Reshaping a nanobody against a gamma-glutamylcyclotransferase

The nanobody covered a patch of helices and loops where charged side chains mingled with aromatic rings and leucines. The patch belonged to a glutathione-specific gamma-glutamylcyclotransferase from Alphaproteobacteria. Every structure and outcome here was predicted by computer, and none was checked at the bench.

Target: MSKFAVNPPPTEAVDLSDEARRVHLTGFLTKAPDPKDIWVFAAGSLIWRSDFEPAEARNGTLHGYARHFSFWTIRARGRPDNPGLGLALEPDSTTCQGKVFRLHPDSRDSDLKALWLREMFSGVYFPTWCPVVTDAGMVPAICFVGNRDHQNYAGRLPDDEAAAIIARAEGDWGRCREYLDLLVDALDREGLEDAAMVRLRDLVDQHEAQHEAQHEAGK

Starting nanobody: DVQLVESGGGLVQPGGSLRLSCAASGRTFIIILMGWFRQAPGKAREFVVAIYKGGKTEDAVSLEGRFTISRDNAKNTVYLQINSLRPEDTAVYYCASAFDGFFDKLFKGGEADYWGQGTLVTVSS

Predicted complex (target, then binder):
Amino acid sequence: MSKFAVNPPPTEAVDLSDEARRVHLTGFLTKAPDPKDIWVFAAGSLIWRSDFEPAEARNGTLHGYARHFSFWTIRARGRPDNPGLGLALEPDSTTCQGKVFRLHPDSRDSDLKALWLREMFSGVYFPTWCPVVTDAGMVPAICFVGNRDHQNYAGRLPDDEAAAIIARAEGDWGRCREYLDLLVDALDREGLEDAAMVRLRDLVDQHEAQHEAQHEAGK
Amino acid sequence: DVQLVESGGGLVQPGGSLRLSCAASGRTFIIILMGWFRQAPGKAREFVVAIYKGGKTEDAVSLEGRFTISRDNAKNTVYLQINSLRPEDTAVYYCASAFDGFFDKLFKGGEADYWGQGTLVTVSS
């Protein structure tokens, strides 16, 4: 275990039940600032993978949060004996550029159920209502932020250590680095900036290049 | 967009074997889960097998392990090996894919993001 990690990697994946997700969604929506217009902020895979057809999409800026690969993953993008790191939004003294989607009224209920299944699968995130600044004004949006009290919270590991983990880990969904690659490519395609994520991918590339050179030399 | 094209269907004798292929094209990098369904005449479409991008597989318990899925990520192609074929295996076989492995329960229930057109397998009686 890294001496900088808040928690050790978990040995088993723990999922929320369908009922727990359903009850949570129902309770969360009672506090919606505008129950007729539901917006979702996309900081991760929703940027390049849409499970719904939104009524509107904008580029937006979330203040007070940043992207970090700060949660252990041992099923999708890692294994118990070779854990990976997963993306989360965490409080920070900066901004995070992403996409914000207005859910289509005709499919809103089914879209929210699918969103909760995706984002509330294991309870590593908290949903919260955050203002997101767009060129057409501010919208209150659902933001999934990292639950730092969760047993999977690895903390903010040194960048070189995080990059080494991301470079080597692989799970049921493929290589851990693939998520980071898709994220950086999607942000660039959308004209969204995140220098920290670009730097992290550069470090991952360096770790893979060094590993390949050592492998070739060890023949 | 993702497109799925099945091939390899045909007429086969009971006890024989058949290998189906499904080639994915387009934005294939977003696909996490691929699998096979089948629909016999007059019946509902049913789940057969699935494979994750990382290689984990899942199959329908009722098929007794006679159906094996494999994946060639370099070709964006999955294969369905069907062994010990029986007349009740006669069906149109459909390839399906999903963007998200969290939806494997929904996928097994027939909620997939993309579908192929199907390929007919006929097992002679």

Numbering runs sequentially along each chain, without an antibody scheme. Edited residues are always the binder's, and their partners the target's. Each design was compared with the template, the best design up to then.

Y52->N/K56->R changed CDR2, where Y52 lay against D172 and W173, and K56 formed a salt bridge with D172. The pair was worth a look because it sharply impaired predicted binding. No reliable pose emerged. Arginine kept the charge, so the lost ring was a plausible but unproven cause.

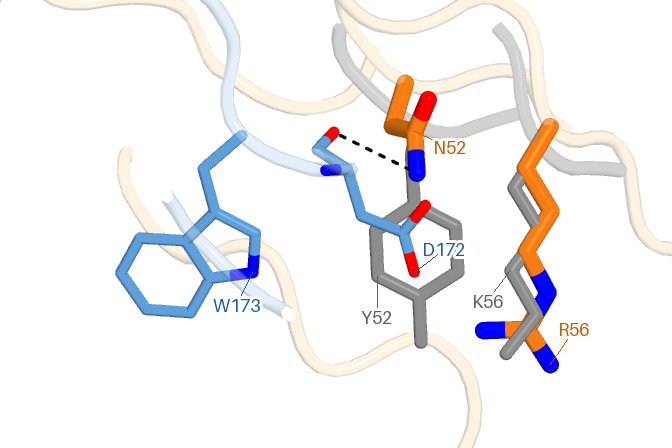
Y52->N/K56->R near D172 and W173, with old side chains gray, new ones orange and target residues blue. Dashes in these pictures mark polar contacts in a single prediction; the description keeps to bonds found in a majority of the models.

I30->L/F99->D replaced a CDR1 residue grazing W48 and a CDR3 ring resting on R49. The thing to know was that it strengthened the modelled interaction, becoming the template. L30 brushed W48 and R49, while D99 stayed against R49 and added a backbone hydrogen bond. An acid may have suited this positive neighbor.

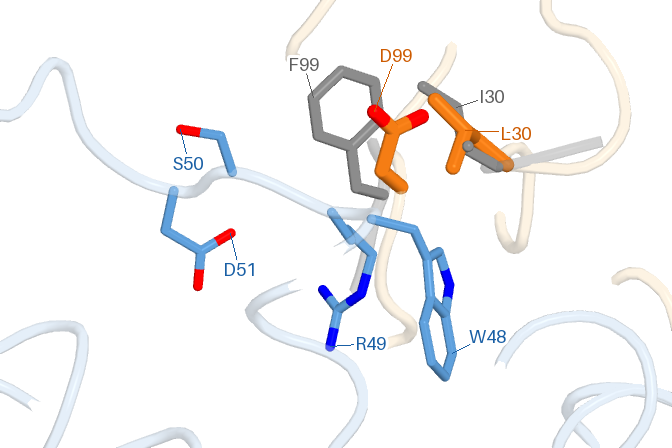
I30->L/F99->D beside W48, R49, S50 and D51.

L33->A/F102->D altered a CDR1 residue without lasting contacts and a CDR3 ring nestled among L117, R118, F121 and W173. In the template, it seemed highly unfavorable to predicted binding. D102 retained only F121, although the binder's F103 reached W173. A small acid probably covered these greasy surfaces poorly.

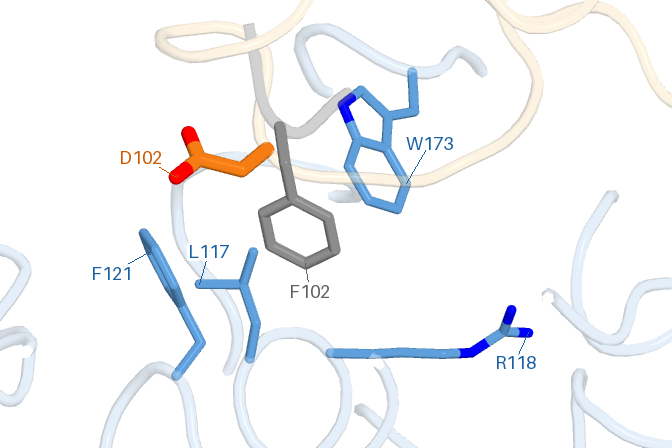
F102->D among L117, R118, F121 and W173.

K53->R/D100->S involved a CDR2 lysine paired with E178 and a CDR3 aspartate that touched W173 and bridged to R49, close to the acidic D51. It merited a look for improving predicted binding, and became the template. R53 kept the salt bridge and spread over W173 and G174, while S100 stayed on W173. Arginine's broad tip or relief from charge repulsion could have helped.

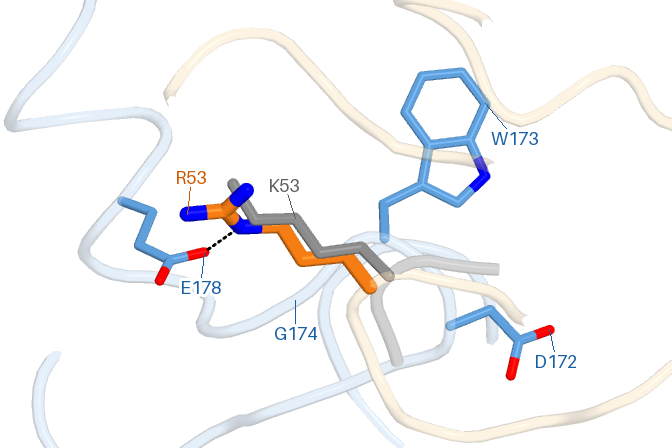
K53->R beside D172, W173, G174 and E178.

I32->T/K56->R changed CDR1's contact with W173 and the lysine paired with D172. The main point was a much weaker modelled interaction. T32 still met W173 and R56 still bridged to D172, but the binder's F102 left R118 and F121. Small changes may have unsettled the wider fit.

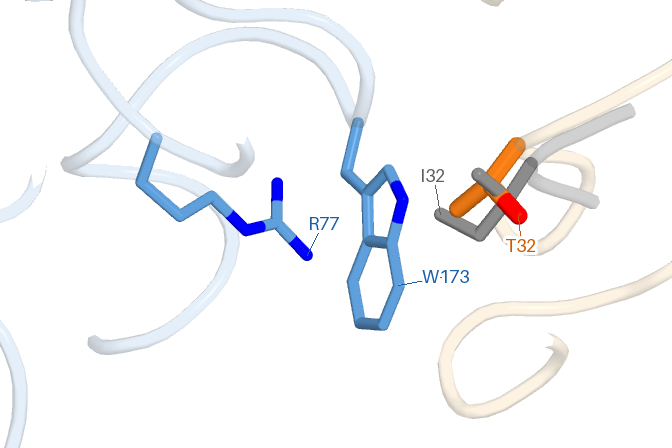
I32->T near R77 and W173.

R53->L/S100->R replaced the arginine spanning W173, G174 and E178, and the serine on W173. It appeared very unfavorable to predicted binding, leaving no dependable pose. Leucine could not form a salt bridge, and the new arginine may have been repelled by the target's R49.

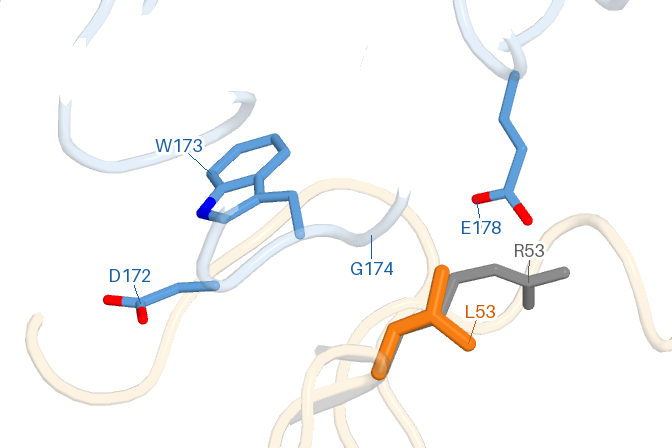
R53->L laid onto the template's pose, near D172, W173, G174 and E178.

Y52->H/F102->Y swapped the ring on D172 and the ring against R118, F121 and W173. This one deserved attention because it badly impaired computed binding. The binder's placement became uncertain, suggesting that aromatic character alone was not enough at one or both sites.

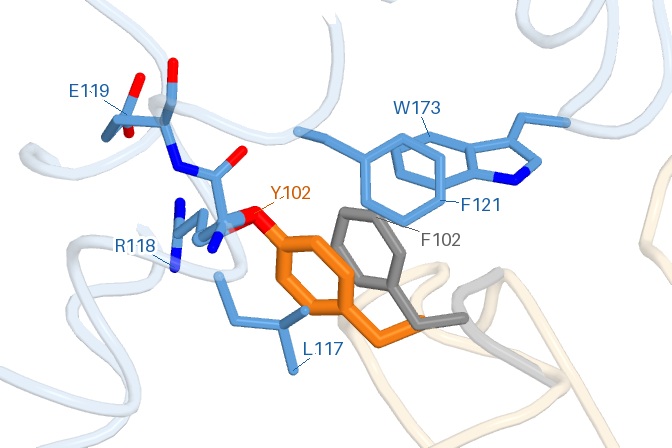
F102->Y near L117, R118, E119, F121 and W173.

Y52->E/R53->M changed the neighbors touching D172 and the W173, G174 and E178 cluster. What mattered was that it greatly weakened the predicted interaction. No convincing pose remained. Adding a negative charge and removing a positive one probably suited this acidic stretch poorly.

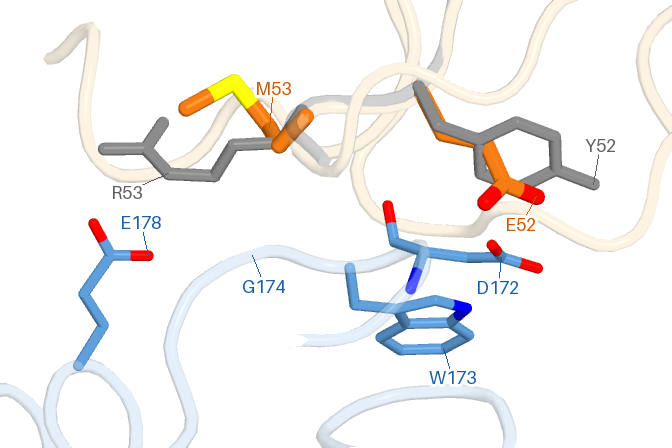
Y52->E/R53->M laid onto the template's pose, near D172, W173, G174 and E178.

L30->V/G101->V put valines where L30 skimmed W48 and CDR3's G101 skimmed W173. It seemed strongly unfavorable to modelled binding. V30 leaned on R49 and V101 on W173, which the binder's S100 no longer touched. The loop may have needed glycine's flexibility.

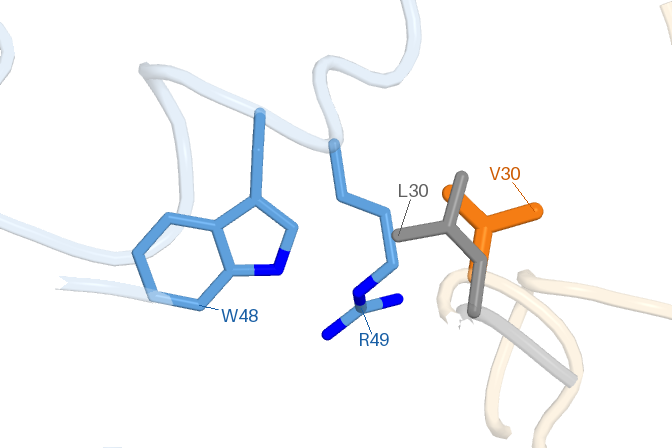
L30->V beside W48 and R49.

D99->T/G101->F altered the residue hydrogen-bonded to R49 and the glycine beside W173. It was notable for severely impairing predicted binding. T99 only grazed R49. F101 met R118 and W173, but the binder's S100 and F102 both lost W173, as though the new ring had crowded them out.

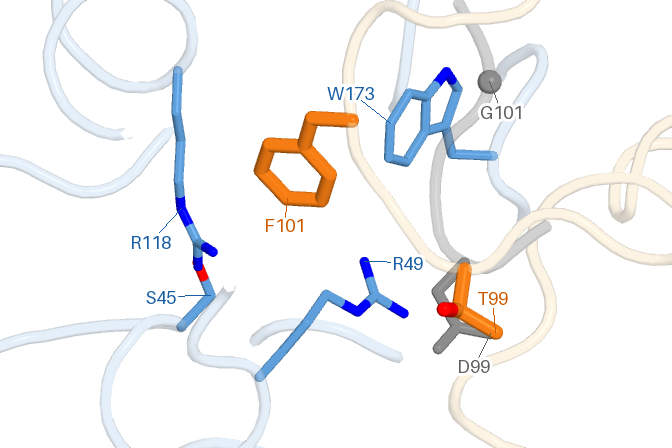
D99->T/G101->F near S45, R49, R118 and W173, with the old binder laid onto the new pose.

I32->L/K56->V edited the residues resting on W173 and bridging to D172. The takeaway was a far weaker computed interaction, without a trustworthy pose. Valine could not pair with the acid, and leucine's different branching may have fitted the tryptophan poorly.

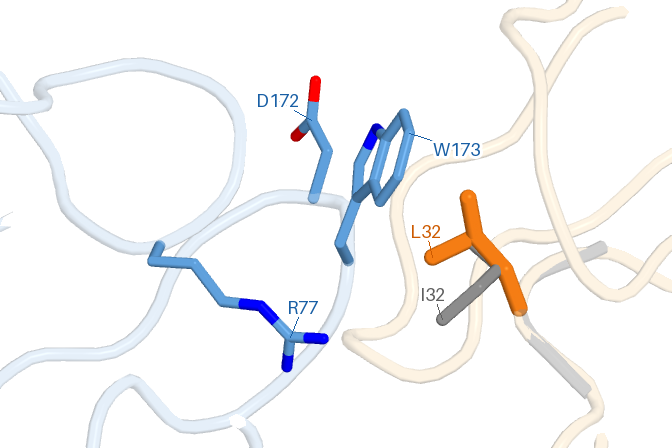
I32->L laid onto the template's pose, near R77, D172 and W173.

D99->G/F102->Y changed the aspartate on R49 and the ring against R118, F121 and W173. In the template, it looked unfavorable to predicted binding. G99 kept the backbone hydrogen bond but lost the packing, and Y102 traded R118 for R75. That bond alone apparently could not make up for these changes.

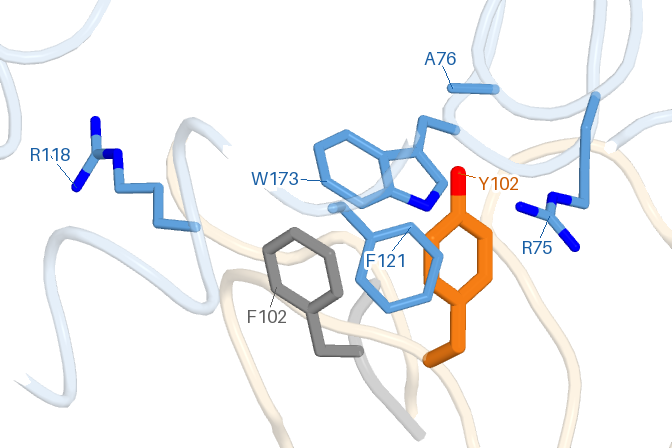
F102->Y among R75, A76, R118, F121 and W173.

I32->V/Y52->R shortened the side chain on W173 and replaced the ring on D172. It was worth examining because it greatly impaired modelled binding. No pose was clear. Arginine might have paired with D172, so shape perhaps mattered more than charge.

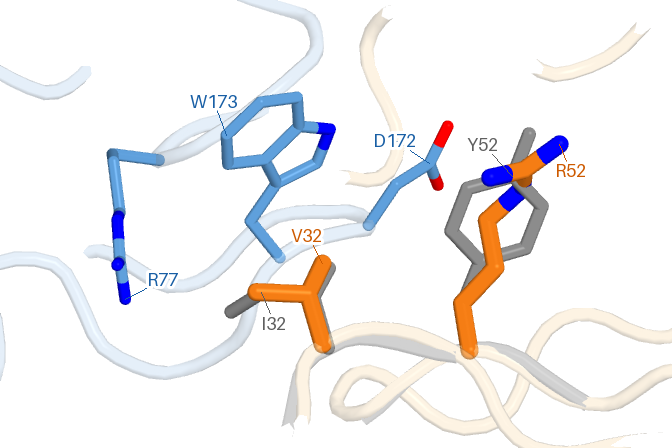
I32->V/Y52->R laid onto the template's pose, near R77, D172 and W173.

F29->L/G101->Q replaced a CDR1 ring on L182 and the glycine skimming W173. The thing to note was that it weakened the predicted interaction. L29 reached E178 and L182, and Q101 met W173. However, the binder's S100 and F102 lost W173 and its K56 lost the salt bridge, again suggesting crowding.

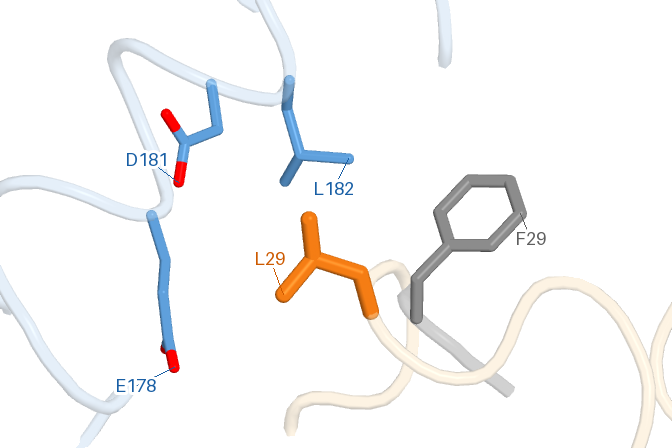
F29->L beside E178, D181 and L182.

F102->I/D113->N changed the ring against R118, F121 and W173, and a CDR3 aspartate with no persistent partner. It seemed roughly inconsequential for predicted binding, and the template stayed. I102 moved to D51 and A114, and N113 brushed R49 and D51. The binder's K105 left D18 for R118 and F121, perhaps compensating for the missing ring.

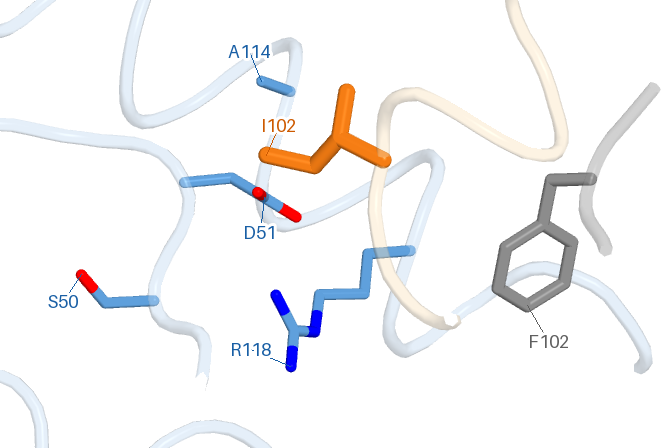
F102->I near S50, D51, A114 and R118, with the old binder laid onto the new pose.

R27->M/G101->L replaced residues lightly touching W48, from CDR1, and W173. It repaid a look because it sharply impaired computed binding. The pose shifted, with M27 finding no regular partner and L101 meeting R118. The binder lost its hydrogen bond to R49, its salt bridge to D18 and F102's hold on W173, possibly to accommodate the leucine.

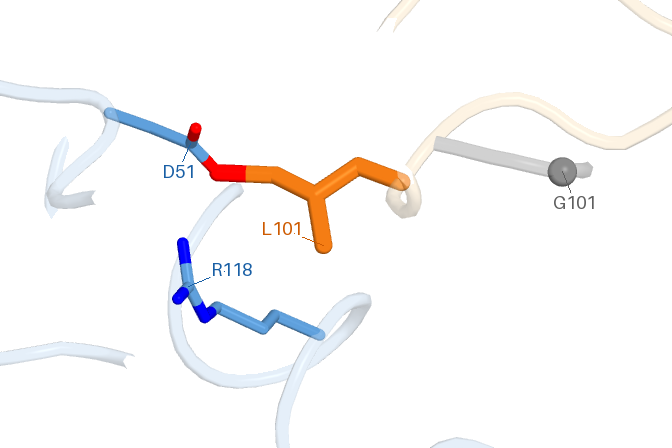
G101->L near D51 and R118, with the old binder laid onto the new pose.

F29->D/Y52->F changed the rings on L182 and D172. The key result was a stronger predicted interaction, making this the template. F52 stayed on D172, while D29 only brushed L182 and the binder's L30 settled against it. That handover may have offset the lost ring, but the contacts did not clearly explain the gain.

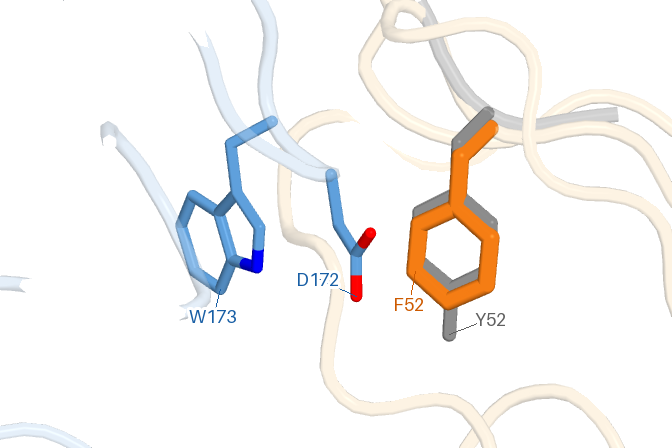
Y52->F beside D172 and W173.

That design was the best overall, carrying F29->D/I30->L/Y52->F/K53->R/F99->D/D100->S. It was predicted to bind far better than the start, with a confidently modelled interface.

Final nanobody: DVQLVESGGGLVQPGGSLRLSCAASGRTDLIILMGWFRQAPGKAREFVVAIFRGGKTEDAVSLEGRFTISRDNAKNTVYLQINSLRPEDTAVYYCASADSGFFDKLFKGGEADYWGQGTLVTVSS

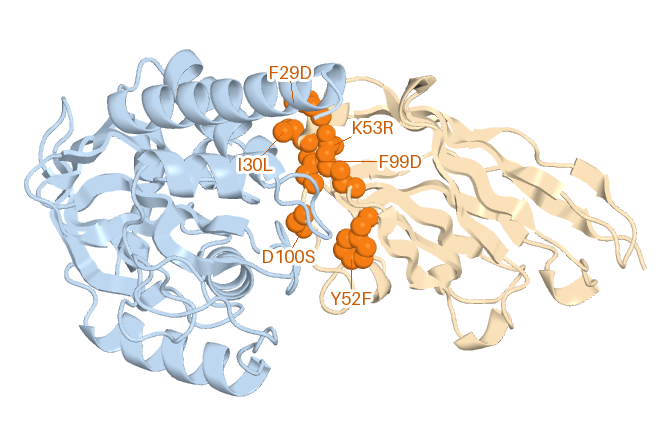
The final complex, with the target pale blue, the binder pale orange and side chains differing from the start as orange spheres.

Since edits came in pairs, preferences at single positions remained inferences. The predictions favored surrounding the target's W173 with the binder's I32, R53, S100 and F102. At the acidic stretch, they favored a phenyl ring at binder position 52 and lysine at 56 against D172, with G54 bonding to its backbone and arginine at 53 reaching E178. Elsewhere in the favored design, D99 met R49, L30 covered L182, F102 also lay on R118 and F121, and K105 paired with D18 while joining L106 against L117.

The predictions argued against any tested side chain at binder position 101, small polar or charged replacements at 52, uncharged residues at 53, and changes to I32 or K56. Position 102 appeared to want a nonpolar side chain, with isoleucine tolerated in a rearranged interface, whereas position 29 could do without its ring.